Designing a nanobody against a bacterial cupin

The target, a cupin from bacteria: MDNRSHREFHPVDPDDGWQVPSGYPDGIQQKVLAGGLDEGGRRGLRTRLLRFDPGSFTTRPFVHDYWEEVVLVSGDLEVGGQPFTPLTYACRPPGVAHGPFRSVGGCVLFEVHYFGPGEGDPA

The starting nanobody, numbered sequentially along its chain: QVQLQESGGGLVEAGGSLRLSCLGSGLISSNLPMGWFRQAPGKEREFVASISGNGGTTNYADSVKGRFTISRDNAKNTVYLQMSSLKPEDTAVYYCAGNRIGYGTVWGQGTQVTVSS

Every structure and binding change here is computed by a prediction model, and none is measured.

1. Q: Would you estimate that swapping the binder's Ile101 to His, in CDR3, improves, impairs or maintains binding? A: It likely impairs it, by the prediction, so the starting design remains the incumbent, our best so far. Ile101 rests against the target's Leu49 and Val108, whereas the histidine variant has no reliable binding pose. A polar ring is probably a poor match for these two aliphatic side chains.

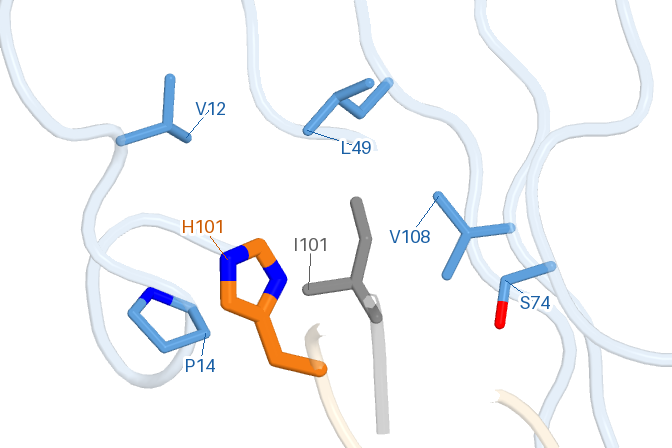
Ile101 to His, overlaid on the earlier pose, with the old side chain gray, the new one orange and target residues, including Leu49 and Val108, blue. Dashes in these pictures mark polar contacts in a single prediction; some don't hold up in repeat predictions, and the text doesn't count them.

2. Q: Is the Pro33 to Lys variant, altered in CDR1, a stronger binder? A: No, it is predicted to be weaker. Pro33 lies against the target's Arg51 and Asp53, and with lysine the model cannot place the binder confidently. Lysine could in principle pair with that aspartate, but it may also repel the arginine, and it gives up proline's rigidity.

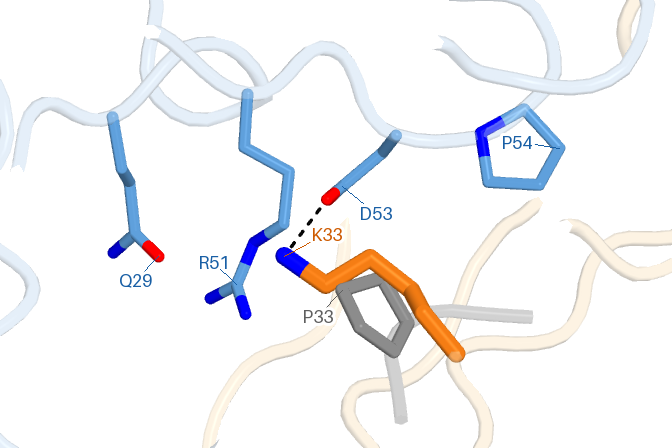
Pro33 to Lys beside the target's Gln29, Arg51, Asp53 and Pro54.

3. Q: Compare the incumbent with a variant carrying Asn99 to Asp and Arg100 to Trp in CDR3: which binds more tightly? A: The incumbent does, as modelled. Asn99 hydrogen-bonds to the target's Ser74 and touches its Gly106, while Arg100 leans on the target's Pro14 and forms a salt bridge with its Asp15. The variant yields no dependable pose. The loop becomes more negative and gains a bulky ring, but this step cannot separate those effects.

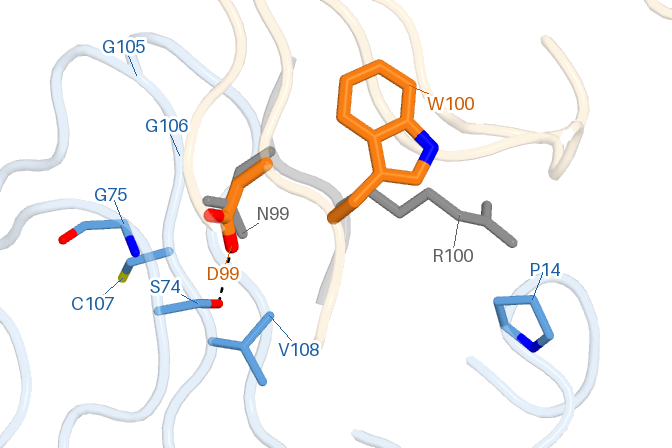
Asn99 to Asp and Arg100 to Trp near the target's Pro14, Ser74 and Gly106.

4. Q: Before Ser50 to Val, in the binder's CDR2, goes on the order sheet, does it hurt binding? A: Yes, predicted binding suffers. Ser50 sits against the target's Pro54, and after the swap the binder's placement is uncertain. Valine seems a reasonable partner for a proline ring, so the contacts do not explain the loss.

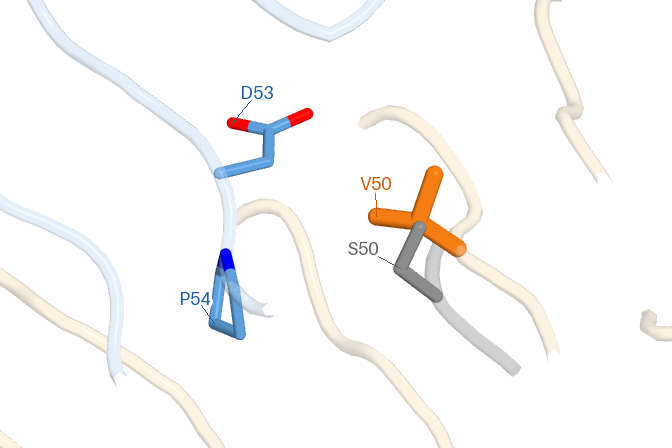
Ser50 to Val next to the target's Asp53 and Pro54.

5. Q: Would the nanobody bind better or worse after Ile101 to Phe? A: Worse, according to the model. Isoleucine's contacts with the target's Leu49 and Val108 give way to a complex with no trustworthy arrangement. Since phenylalanine is nonpolar, polarity alone seems unable to explain both this result and step 1. The shared trouble may be a flat, rigid ring.

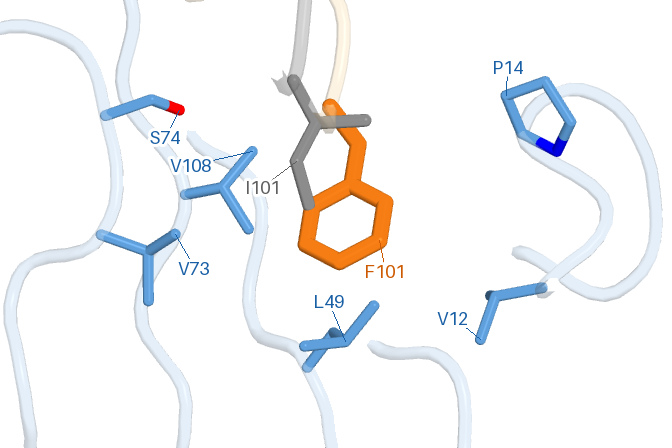
Ile101 to Phe among the target's Val12, Pro14, Leu49 and Val108.

6. Q: Can you tell me whether Ala97 to Val, at the base of CDR3, weakens or strengthens the binder's grip? A: It greatly strengthens the predicted grip, and this variant becomes the incumbent. Alanine only grazes the target's Pro54, while valine settles against both that proline and the target's Gly105. Its two extra methyl groups probably fill a gap. Proline offers a nonpolar ring and glycine allows a close approach, which suits a compact hydrophobic partner.

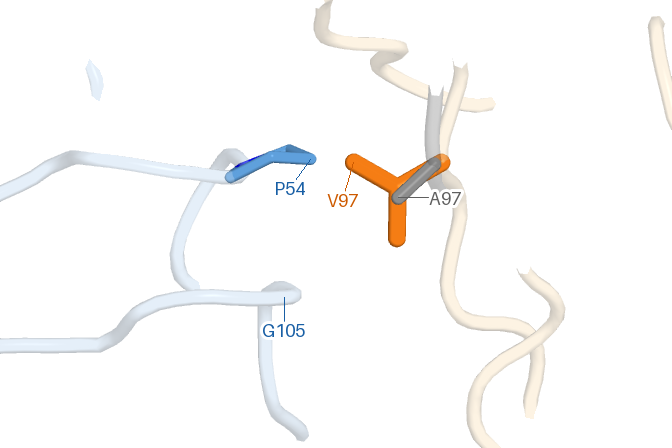
Ala97 to Val with the target's Pro54 and Gly105.

7. Q: Do you expect Leu32 to Pro in CDR1, together with Ile101 to Leu in CDR3, to improve, impair or maintain binding? A: The pair is predicted to improve it, and both swaps join Val97 in the incumbent. Leu32 brushes the target's Arg51, whereas Pro32 makes no lasting contact. Ile101, which in the Val97 design rests only on the target's Val108, becomes a leucine that also reaches its Pro14 and Leu49. Elsewhere, the binder's Ser30 gains contact with target Pro14, and its Asn31 gains a backbone hydrogen bond to target Asp15. In exchange, its Asn99 loses packing against target Ser74, and its Arg100 loses the salt bridge. Leucine may fit the patch better and proline may reshape CDR1, but neither can take the credit alone.

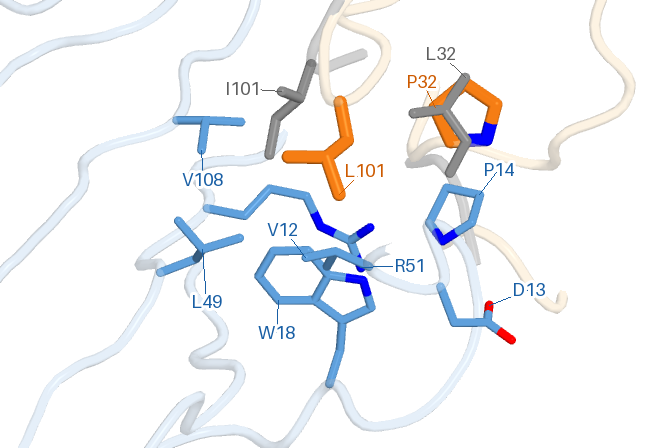
Leu32 to Pro and Ile101 to Leu with the target's Pro14, Leu49, Arg51 and Val108.

8. Q: Is a variant with Gly35 to Pro in CDR1 and Leu101 to Tyr in CDR3 a stronger binder? A: No, it is computed to be far weaker. Gly35 only just reaches the target's Pro54, and Leu101 covers the target's Pro14, Leu49 and Val108. With both replaced, no convincing pose emerges. Tyrosine fits the pattern of unfavorable rings at position 101, though proline could also distort the backbone at 35.

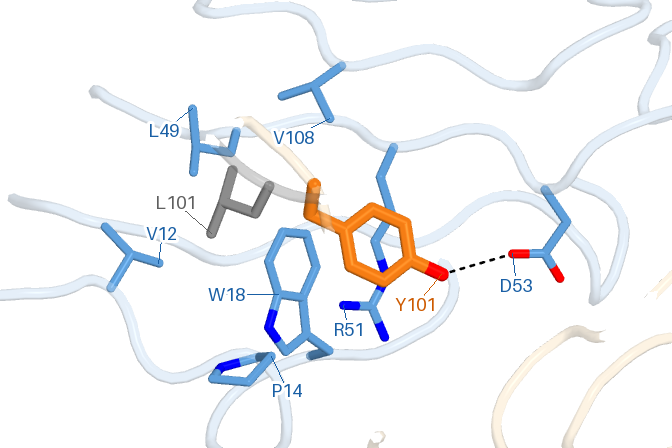
Leu101 to Tyr among the target's Pro14, Trp18, Leu49 and Val108.

9. Q: Set the Val97 to Asp variant beside the incumbent: which holds the target more tightly? A: The incumbent, by a wide predicted margin. Valine nestles against the target's Pro54 and Gly105, while aspartate leaves the model unsure where the binder sits. Burying a carboxylate is likely costly here, since neither partner offers a positive charge to make up for lost water.

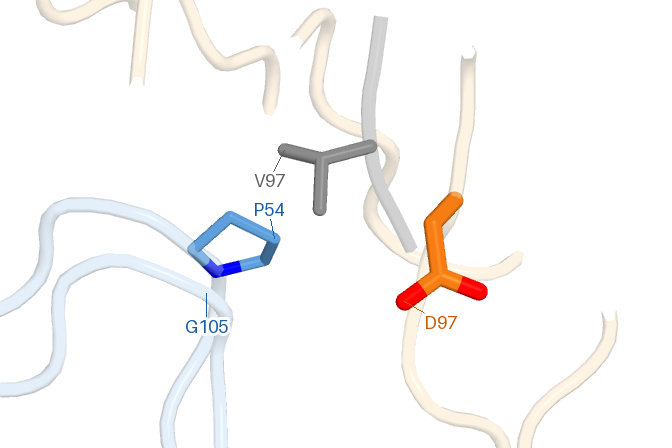
Val97 to Asp beside the target's Pro54 and Gly105.

10. Q: Suppose we order the nanobody with Gly35 to Phe: does that hurt binding? A: Yes, modelled binding suffers badly. Glycine makes glancing contact with the target's Pro54, and the phenylalanine variant cannot be placed with confidence. There is probably too little room for a large ring, so a faint contact need not mean a large empty pocket.

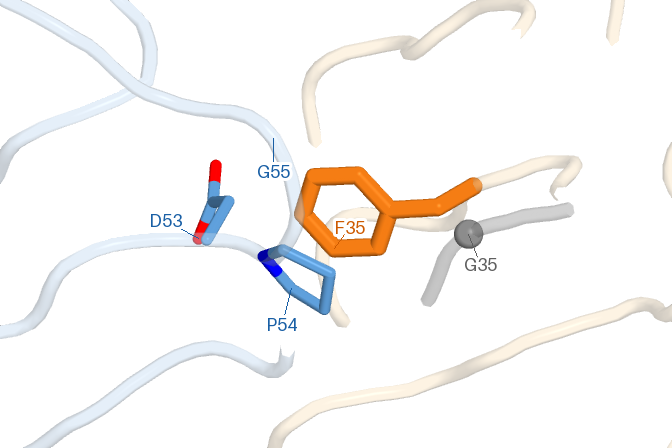
Gly35 to Phe near the target's Asp53, Pro54 and Gly55.

11. Q: Would binding be better or worse after Ser30 to Thr and Asn31 to Asp, both in CDR1? A: Much worse, the prediction says. Ser30 touches the target's Pro14, but Thr30 keeps no steady contact. Asn31 has a backbone hydrogen bond to the target's Asp15, whereas Asp31 merely lies against it. Repulsion between the two aspartates is a plausible cause, although the lost proline contact may matter too.

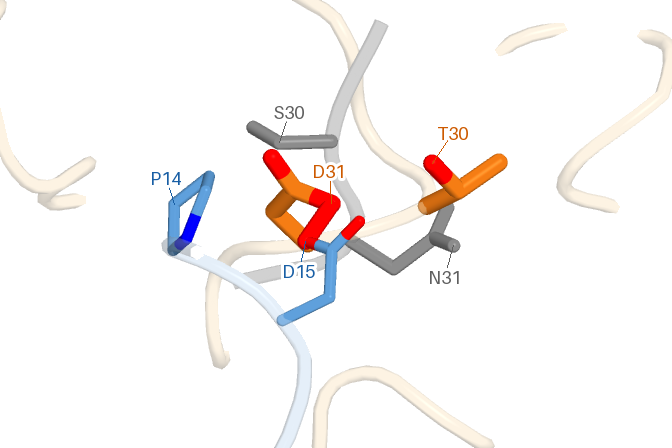
Ser30 to Thr and Asn31 to Asp with the target's Pro14 and Asp15.

12. Q: Would you say that returning Val97 to Ala weakens or strengthens the binder's grip? A: It sharply weakens the computed grip. Valine's packing against the target's Pro54 and Gly105 shrinks to a light touch on the proline. The binder's Asn99 picks up contact with target Cys107, evidently without making up the difference. This mirrors step 6 and shows that valine still matters with Pro32 and Leu101 present.

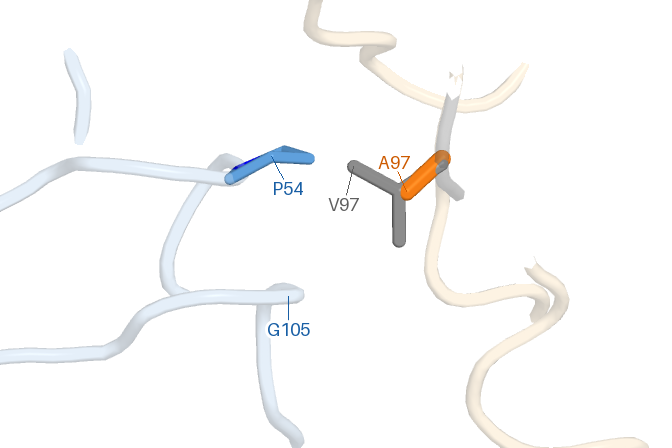
Val97 to Ala next to the target's Pro54 and Gly105.

13. Q: What is your estimate for Val97 to Phe with Gly98 to Ser, in CDR3: is binding improved, impaired or maintained? A: It is expected to be severely impaired. Val97 presses on the target's Pro54 and Gly105, and Gly98 skims the same pair, but the variant has no credible pose. Both swaps add bulk, so crowding is a reasonable inference, with neither singled out.

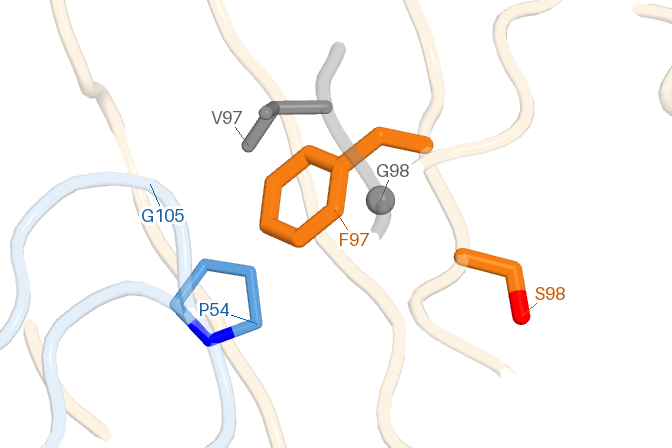
Val97 to Phe and Gly98 to Ser with the target's Pro54 and Gly105.

14. Q: Do Asn31 to Lys in CDR1 and Thr105 to Leu in CDR3 make a stronger binder? A: No, a far weaker one in the prediction. Lys31 keeps the backbone hydrogen bond to the target's Asp15 and adds packing against it. The binder's Leu105 retains threonine's contact with target Gly105 and also reaches target Gly75, while its Asn99 gains a hydrogen bond to the backbone of target Gly106. These gains leave the loss unexplained, a warning against judging by added contacts alone.

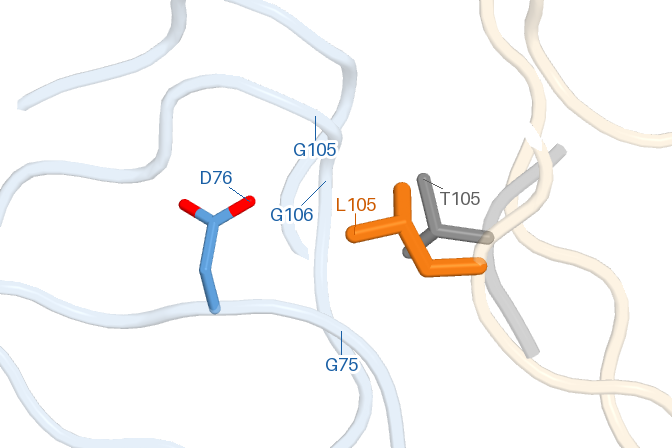
The binder's Thr105 to Leu near the target's Gly75, Asp76, Gly105 and Gly106.

15. Q: Which binds more tightly, the incumbent or a variant with Met34 to Trp in CDR1 and Asn99 to Ser in CDR3? A: The incumbent is predicted to, by a long way. Met34's slight contact with the target's Pro54 disappears with tryptophan. Ser99 loses asparagine's hydrogen bond to target Ser74 and its contact with target Gly106, and only brushes the target's Ser74 and Gly75. The binder also shifts: its Phe47 moves from target Gly55 to Pro54, its Ser50 meets that same proline, and its Asn54 meets target Asp15, while its Ser30 and Asn31 lose the contacts gained in step 7. Either the bulkier ring or the missing hydrogen bond could drive the shift.

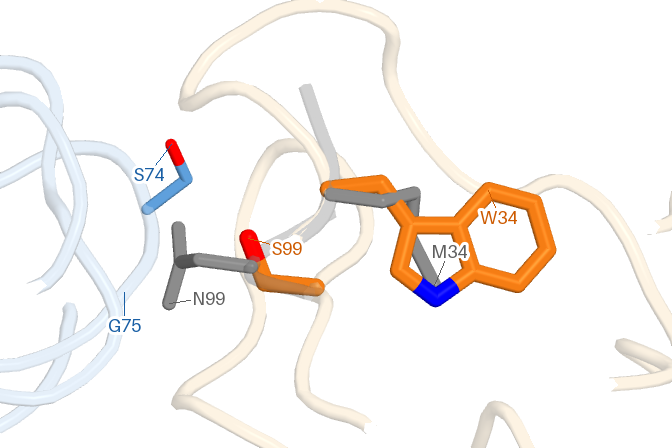
Met34 to Trp and Asn99 to Ser with the target's Ser74 and Gly75, the old binder overlaid on the new pose.

16. Q: Before we order the binder with Gly35 to Ala and Val97 to Thr, does that pair hurt binding? A: Yes, predicted binding suffers greatly. Ala35 makes fuller contact with the target's Pro54 than glycine does, but Thr97 keeps only that proline and loses target Gly105. Threonine resembles valine with a hydroxyl in place of a methyl, so polarity may again be unwelcome, though alanine could share the blame.

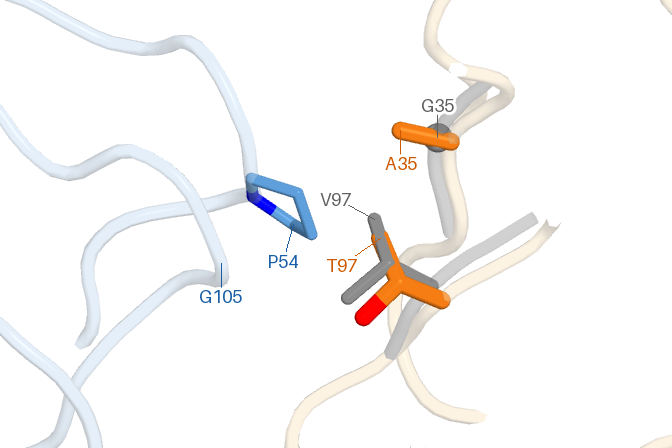
Gly35 to Ala and Val97 to Thr beside the target's Pro54 and Gly105.

The best design overall carries Leu32 to Pro, Ala97 to Val and Ile101 to Leu. It is predicted to bind far better than the start, with moderate confidence in its modelled interface.

Its sequence: QVQLQESGGGLVEAGGSLRLSCLGSGLISSNPPMGWFRQAPGKEREFVASISGNGGTTNYADSVKGRFTISRDNAKNTVYLQMSSLKPEDTAVYYCVGNRLGYGTVWGQGTQVTVSS

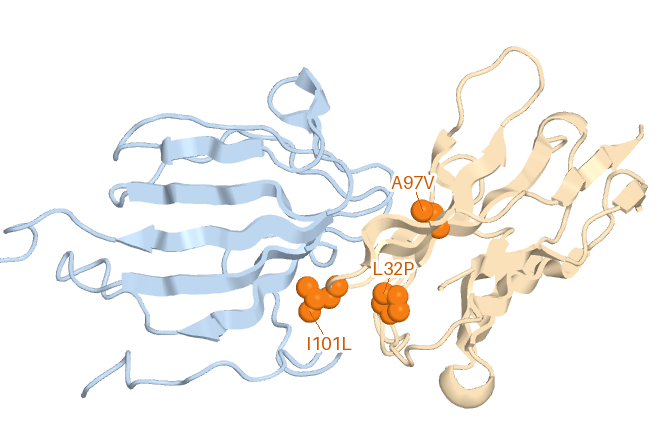
The whole final complex, with the target pale blue, the binder pale orange and the side chains that differ from the start as orange spheres.

What does this target want from a binder? The predictions favor closely fitted aliphatic side chains at two CDR3 positions. The clearest case is Val97, against the target's Pro54 and Gly105. The other is Leu101, against the target's Pro14, Leu49 and Val108, though its benefit is seen only together with Pro32.

Around these, the favored design keeps small or neutral polar residues: Ser30 on target Pro14, Asn31 with its backbone hydrogen bond to target Asp15, and Asn99 hydrogen-bonded to target Ser74. The ring of its Pro33 lies on the target's Arg51 and Asp53. Its framework aromatics Phe37 and Trp107 meet target Val104, its Phe47 meets target Gly55, and its Thr57 and Thr105 meet target Asp26 and Gly105 respectively, although no step tests these supporting residues individually.

In the binder, the predictions disfavor alanine or aspartate at 97, aromatic rings at 101, phenylalanine at 35, lysine at 33 and valine at 50. Paired swaps add more tentative cautions against a charge at 31, threonine or phenylalanine at 97, and replacing Asn99. Overall, they favor modest adjustments of nonpolar shape over added bulk or charge.